The site on this Psychrobacter DUF523 domain-containing protein poses a problem of mixed chemistry. Isoleucine and leucine side chains lie beside glutamines, a lysine and a loop containing two adjacent glycines. A binder has to cover the greasy surface while compensating for any polar groups that it cuts off from water.

Target sequence: MVANNAKEALLVSACLLGQRVRYDGGHAQLADNELLTQLRSKFTVIAICPEILGGLATPRPAAEIQQRGGGIEVVDCAGQSVSAAFIKGAEQASIIAQQQQVTRALLKSKSPSCGRGLIYDGSFTSQLCQGDGITVQHLQALGIEVYHEGEIGLLLDDN

The starting design is an 83-residue minibinder: GREELERYYAEKVKNMSIEDLKAILRELAEKGDEEGLTALYTAAIKNSSNVFPLLYVYAMNELPEFIEGLSRAIAEAFRRAEQ

Backbone model:
Amino acid sequence: MVANNAKEALLVSACLLGQRVRYDGGHAQLADNELLTQLRSKFTVIAICPEILGGLATPRPAAEIQQRGGGIEVVDCAGQSVSAAFIKGAEQASIIAQQQQVTRALLKSKSPSCGRGLIYDGSFTSQLCQGDGITVQHLQALGIEVYHEGEIGLLLDDN
Amino acid sequence: GREELERYYAEKVKNMSIEDLKAILRELAEKGDEEGLTALYTAAIKNSSNVFPLLYVYAMNELPEFIEGLSRAIAEAFRRAEQ
């Protein structure tokens, strides 16, 4: 009989784990501590914050993805481009995912780095549009499945 | 000075195991040595494609209580590496 007790590695947005890495210095900790306990029981949790990975501090100005001229740009609320930092963070997140043999990620919804499917539209007026955060785009290009905090049940129901 | 500290950590990045570098990182974080953290991360960014992400993962997963100082050190390290 071969015993296999290795846990799958899961890439998780650090703010969902209660780390104060969001742009405002806050977190987005999951309200249900039992969900966190179940995640850590099933997975080796690897916390990341792609914006810090890319060289942005916490706190920092809020940023949104804008579709301007001939492409996509990430701009903060002070008007500064932070695209280079977001791209660097996504590249580092991809390196981490490969090093840790990650195939799935649980990432914070609506984030310009981590949002899957819905992100803010770049107007800084709390309006959503369809799209993916910069890190999600990079991870999906590697074939990594991205879930958001509303989809934790799908991760826990794996048989 | 700054240059001497970066050279010191550049030698460590080149010559030490990742586990020994993690131990150094933990010590610097526990002491609140933000300049040491910055110098270590700067050396990691400048001298290896693989050491920075490994030290980052270690810090985020094992040292979350030091995240504010770590985030400042990482941000400054990227600024220094671009010079």

All structures and outcomes here come from computation, and none is measured. The binder meets the target through its fourth and fifth helices. Each variant is built on, and compared with, the best design so far, called the reference. Target residues are always marked as such; all others belong to the binder.

Problem. In helix 4, N61 lies against target I46 and A47 and hydrogen-bonds to the latter's backbone. What follows from N to T at position 61?

Solution. Predicted affinity is essentially unchanged, and the starting design remains the reference. T61 only grazes target V45, while F52 loses target Q92 and F78 loses target G54. The asparagine's hydrogen bond apparently brings little net benefit.

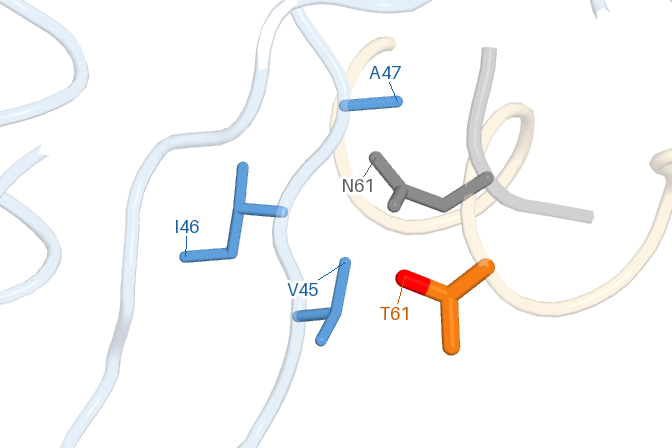
N to T at position 61, with the old side chain gray, the new one orange, and target V45, I46 and A47 blue. The close-ups each come from a single predicted structure, whose polar contacts are dashed; a bond that most other predictions lack is treated as absent in the text.

Problem. Y56, also in helix 4, touches target I48, L53 and I96 and hydrogen-bonds to the backbone of target C49. How does Y to H at position 56 fare?

Solution. Predicted affinity rises sharply, and this variant becomes the reference. H56 keeps the hydrogen bond and the contacts with target I48 and L53, exchanging target I96 for I52. N61 loses its packing against target I46 and A47. The smaller ring probably fits more comfortably while reaching the same backbone partner.

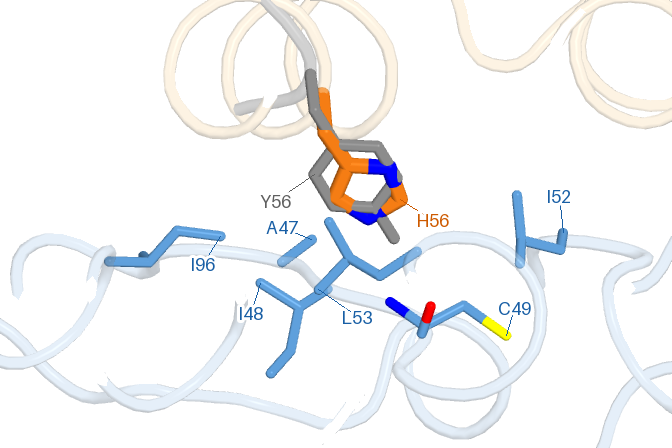
Y to H at position 56, among target I48, C49, I52, L53 and I96.

Problem. On helix 4, P53 rests on target I95 and I96, and V57 on target I46 and I96. What happens with P to N at position 53 plus V to S at position 57?

Solution. The variant is expected to be a much weaker binder. N53 hydrogen-bonds to target Q92 and touches target I96, but S57 scarcely reaches target I46 and A47. Poorer coverage of the isoleucines may outweigh the new bond, though the two mutations cannot be judged separately.

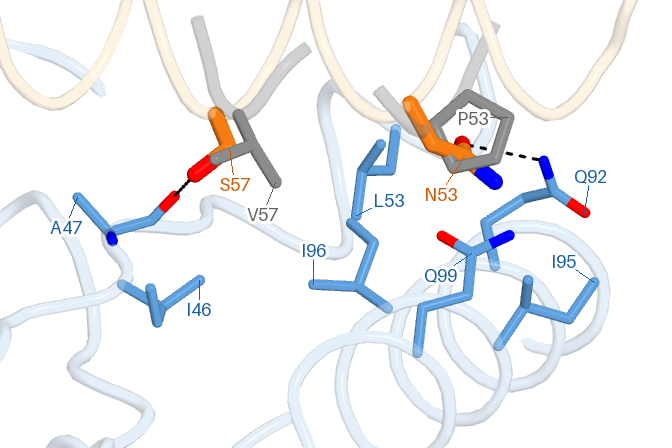
P to N at position 53 and V to S at position 57, with target I46, Q92, I95 and I96.

Problem. The same two residues, facing target I46, I95 and I96, change again. What comes of P to S at position 53 with V to L at position 57?

Solution. Predicted affinity falls. S53 retains only target I96, while L57 keeps valine's partners and adds target Q100. Next door, H56 loses target I48 and its hydrogen bond to target C49. The pair may shift helix 4 enough to unseat the histidine.

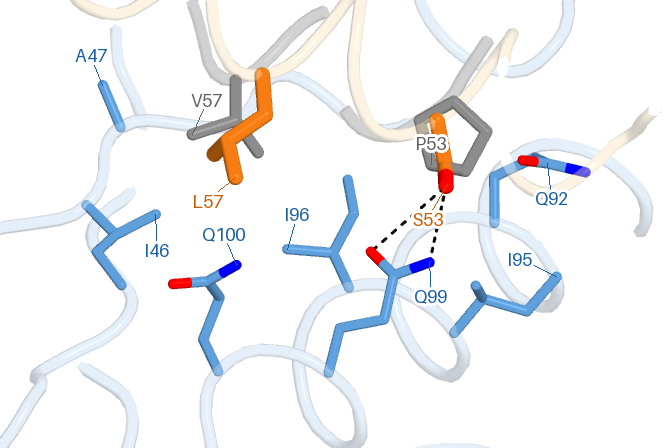
P to S at position 53 and V to L at position 57, near target I46, I95, I96 and Q100.

Problem. In helix 5, F78 lies across target L53, G54, G55 and K88. What does F to R at position 78 do?

Solution. Predicted affinity falls steeply. R78 hydrogen-bonds to the backbone of target L53 but no longer packs against that residue, and its positive charge sits near target K88. Repulsion and the loss of the aromatic ring are likely causes.

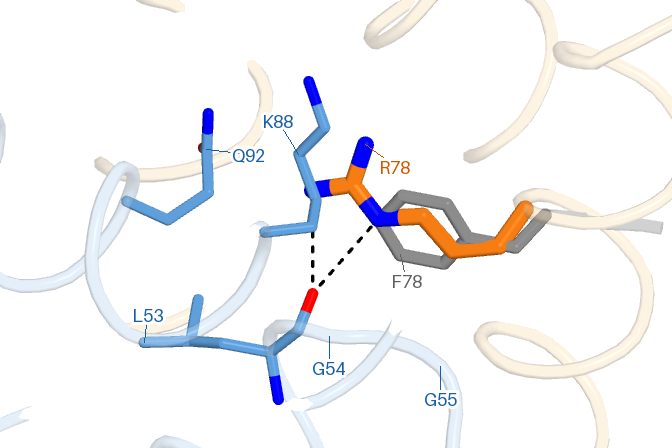
F to R at position 78, beside target L53, G54, G55 and K88.

Problem. In the current reference, N61 holds only its hydrogen bond to the backbone of target A47. What is the effect of N to V at position 61?

Solution. This variant is expected to be a stronger binder and becomes the reference, carrying H56 and V61. The valine merely brushes target Q19 and A47, but M60 gains target A14 and V21, and I67 gains target Q19 as P64 loosens from it. The benefit may come from better seating of these neighbours. Similarly shaped threonine makes no difference in the starting design, so nonpolar character may matter, although the backgrounds differ.

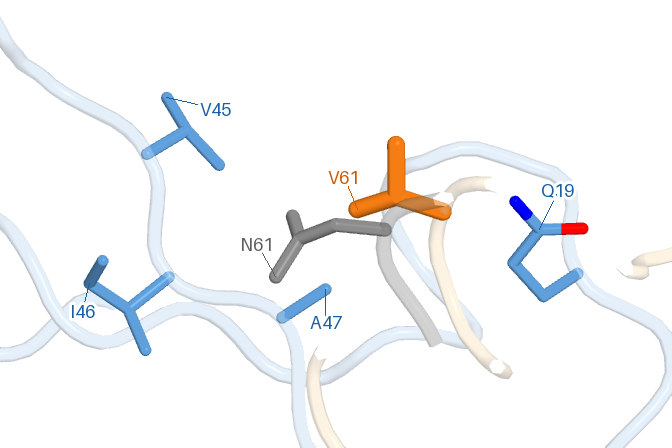
N to V at position 61, with target Q19, V45, I46 and A47.

Problem. P53 now touches target I96, while H56 contacts target I48, C49, I52 and L53 and keeps its backbone hydrogen bond. How does P to A at position 53 with H to Y at position 56 compare?

Solution. Predicted affinity falls a long way. A53 makes only glancing contacts, Y56 bonds to the backbone of target A47 instead of C49, and M60 loses target A14 and V21. The earlier comparison at position 56 makes tyrosine a plausible cause, but alanine may contribute.

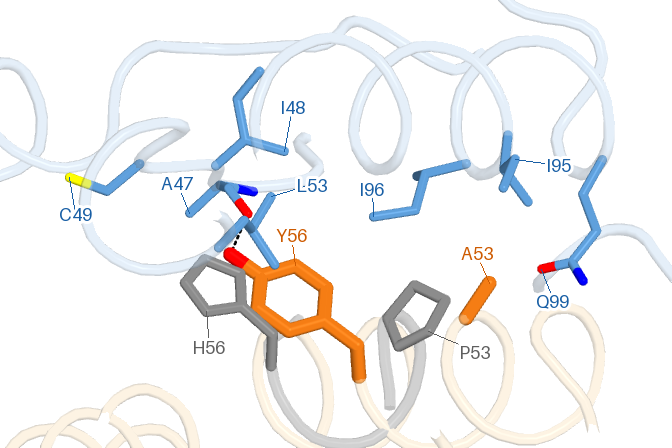
P to A at position 53 and H to Y at position 56, with target A47, I48, C49, L53 and I96.

Problem. With V61 in place, F78 still covers target L53, G54, G55 and K88. What does F to R at position 78 give in this background?

Solution. A far weaker binder is again predicted. Arginine bonds to the backbone of target L53 and approaches target K88, now without packing against target L53 or G54. The repeat suggests a local mismatch that V61 cannot offset.

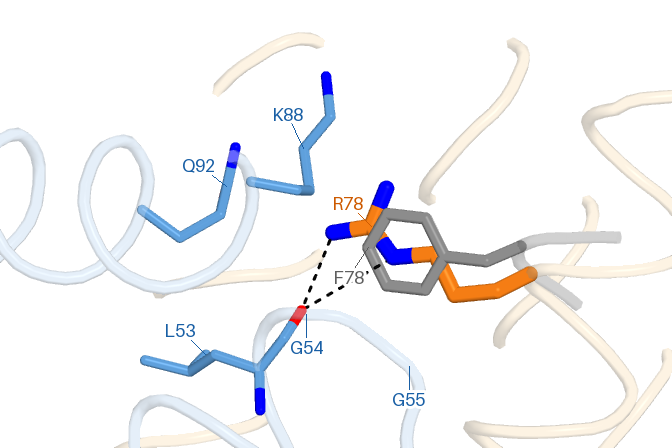
F to R at position 78, with target L53, G54, G55, K88 and Q92.

Problem. On helix 5, I67 meets target Q19 and V21, while S71 touches target I52 and A57 and hydrogen-bonds to the backbone of target T58. What results from I to F at position 67 and S to H at position 71?

Solution. Predicted affinity falls markedly. F67 keeps only target Q19, and H71 leaves serine's partners for target Q19 and V21. E82 gains a salt bridge to target K88, but H56 loses its hydrogen bond. Together, the larger side chains seem to push the binder into another position.

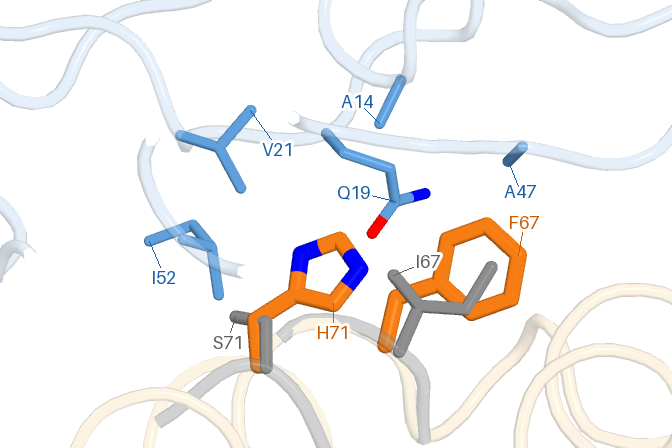
I to F at position 67 and S to H at position 71, with the old binder overlaid on the new pose near target Q19, V21 and I52.

Problem. Consider again the ring of F78, set against target L53, G54, G55 and K88. What about F to Y at position 78?

Solution. Predicted affinity holds about level, so the reference keeps F78. Y78 preserves those contacts and adds a hydrogen bond to the backbone of target L53. Elsewhere, N50 loses its bond to target Q99 and I74 leaves target I52. An uncharged aromatic ring appears to be what counts, with no net gain from the hydroxyl.

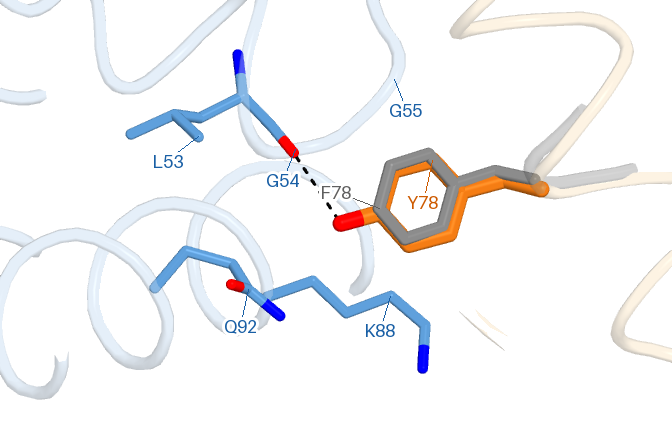
F to Y at position 78, against target L53, G54, G55 and K88.

Problem. V57 bridges target I46 in a strand and target I96 in a helix. How does the design respond to V to Y at position 57?

Solution. It is expected to bind much more weakly. Y57 touches both isoleucines and target Q100, while N50 loses its hydrogen bond to target Q99. The contacts hardly explain so large a drop, though excess bulk would also fit the earlier leucine-containing variant.

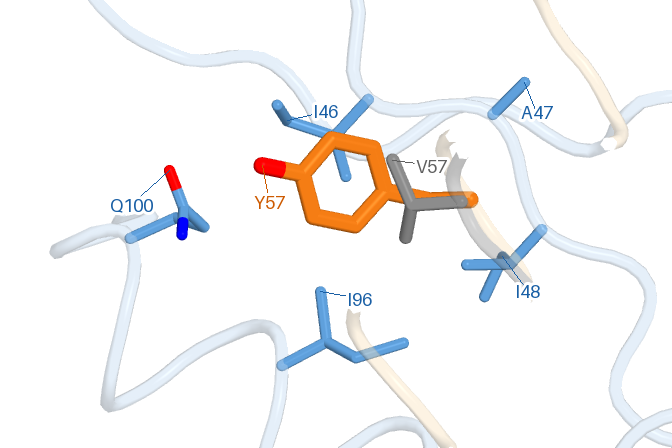
V to Y at position 57, near target I46, I96 and Q100.

Problem. P64, early in helix 5, has only a faint contact with target Q19. What follows from P to V at position 64?

Solution. Predicted affinity falls greatly, and no reliable bound arrangement emerges, so the new contacts are unknown. Proline restricts the backbone and may help orient helix 5 relative to helix 4.

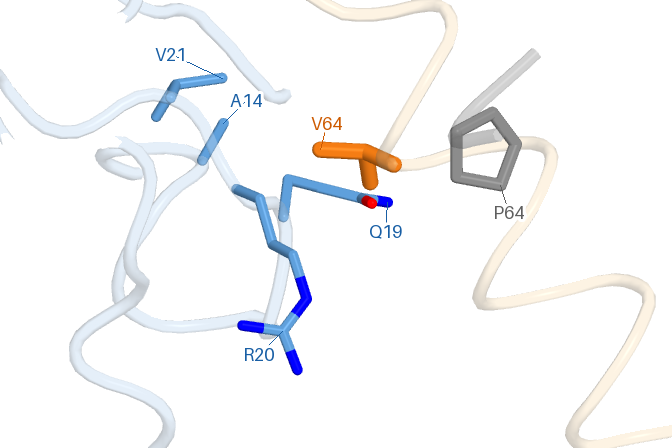
P to V at position 64, overlaid on the reference pose beside target A14, Q19, R20 and V21.

Problem. H56 sits among target I48, C49, I52 and L53, while A75 in helix 5 skims target G55 and A57. What happens with H to M at position 56 plus A to E at position 75?

Solution. A much weaker binder is expected, and its placement on the target is uncertain. Methionine cannot reproduce histidine's hydrogen bonding, and glutamate may crowd the target loop, but either mutation or both could be responsible.

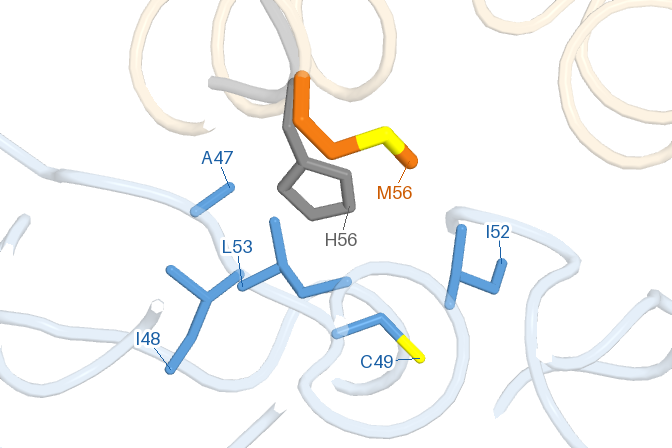
H to M at position 56, with target I48, C49, I52 and L53.

Problem. I74 in helix 5 leans on target I52. What is the effect of I to M at position 74?

Solution. Predicted affinity falls sharply. M74 still touches target I52, but N50, F52 and E68 lose their links to target Q99, Q92 and P59, respectively. The local contact does not explain this; branched isoleucine may seat the helix better than flexible methionine.

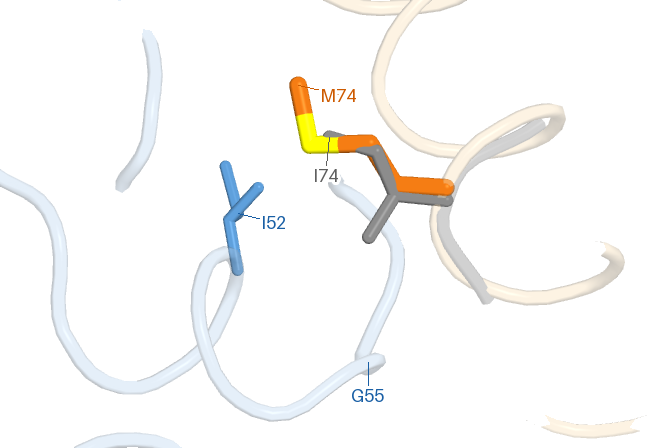
I to M at position 74, beside target I52 and G55.

Problem. Return to P64 and its light touch on target Q19. How does P to L at position 64 fare?

Solution. This variant is expected to be a far weaker binder, and it cannot be placed on the target with confidence. Two different hydrophobic replacements give the same result, which supports, without proving, a role for proline in shaping the backbone.

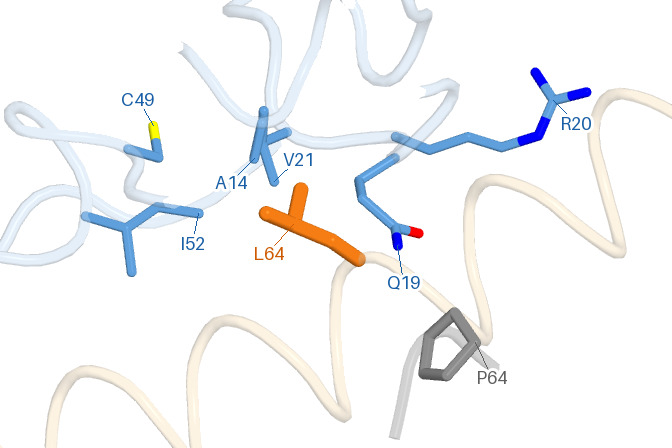
P to L at position 64, overlaid on the reference pose near target A14, Q19, R20 and V21.

Problem. N15 in helix 1 has no lasting contact with the target, and P53 rests on target I96. What comes of N to R at position 15 together with P to G at position 53?

Solution. Predicted affinity rises, and both mutations enter the reference. G53 only brushes target Q92 and I96, but the backbone of S49 now hydrogen-bonds to target Q92, and N50 trades its bond to target Q99 for packing. Glycine may let this end of helix 4 settle against the target helix, although an indirect effect of R15 cannot be excluded.

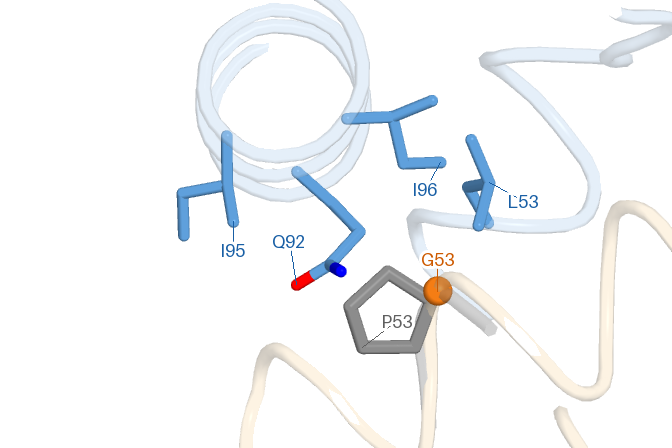
P to G at position 53, with target L53, Q92, I95 and I96.

Problem. A75 lies just within reach of target G55 and A57. What does A to Y at position 75 do?

Solution. Predicted affinity falls. Y75 packs against target A57, but S71 loses that residue and its hydrogen bond to target T58, and E68 loses target P59. The large ring probably props helix 5 away from the loop.

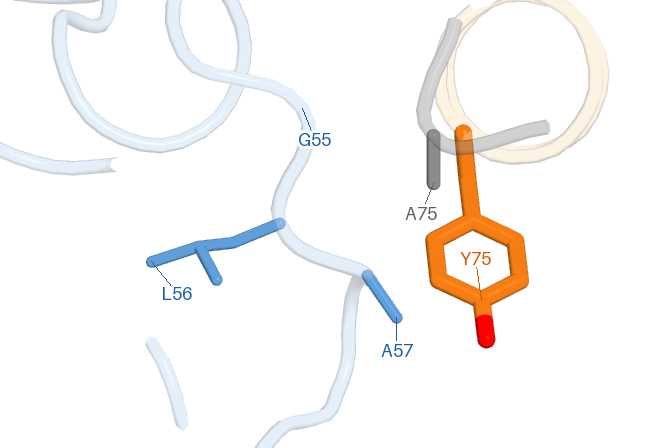
A to Y at position 75, beside target G55, L56 and A57.

Problem. F78 continues to span target L53, G54, G55 and the positively charged K88. What results from F to E at position 78?

Solution. The variant is expected to be a much weaker binder. Its bound arrangement is unresolved, so there is no evidence of a salt bridge to target K88. Both charges fare poorly here while tyrosine is tolerated, suggesting that this patch needs a flat, largely nonpolar cover.

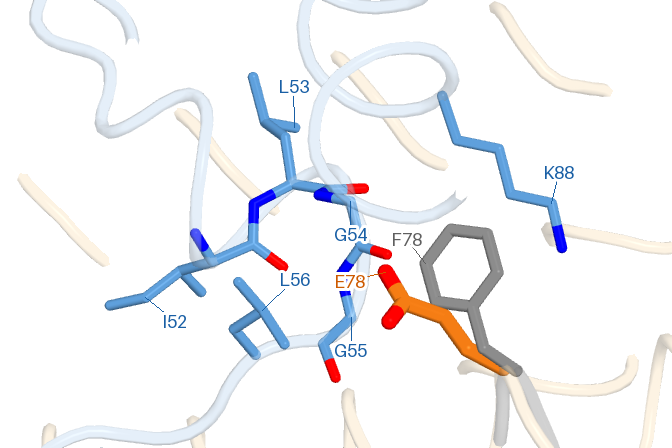
F to E at position 78, overlaid on the reference pose with target L53, G54, G55 and K88.

The best design overall carries N to R at position 15, P to G at position 53, Y to H at position 56 and N to V at position 61. It is expected to be a far stronger binder than the start, and its interface is modelled with confidence.

Final sequence: GREELERYYAEKVKRMSIEDLKAILRELAEKGDEEGLTALYTAAIKNSSNVFGLLHVYAMVELPEFIEGLSRAIAEAFRRAEQ

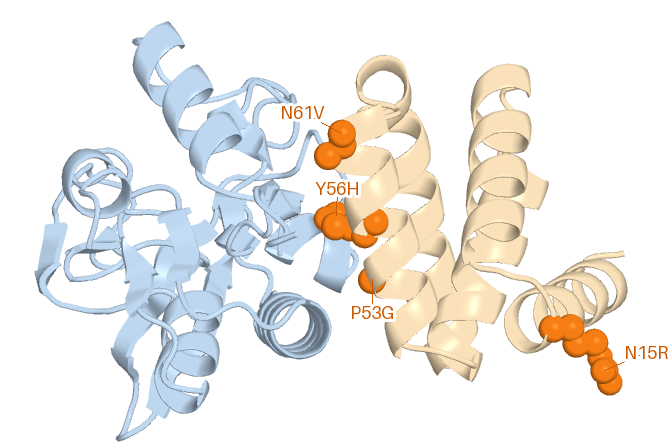
The final complex, with the target pale blue, the binder pale orange and side chains that differ from the start shown as orange spheres.

For this target, the predictions favor close nonpolar packing combined with hydrogen bonds to the target's backbone. On helix 4, that means histidine at position 56, bonded to target C49, and a compact valine at position 57 between target I46 and I96. M60, itself never varied, covers target A14, V21 and A47. On helix 5, they favor isoleucine at position 74 against target I52, and phenylalanine or tyrosine at position 78 over target L53, G54, G55 and K88. They also favor keeping I67 beside target Q19 and V21, with small S71 and A75 along the target loop.

Residues with little direct contact matter too: the predictions prefer V61, P64 and, as a pair, G53 with R15. They disfavor either charge at position 78, tyrosine at positions 56, 57 or 75, methionine at position 74, and rings at positions 67 and 71 together. A new contact is seldom predicted to help when it displaces those that its neighbours already make.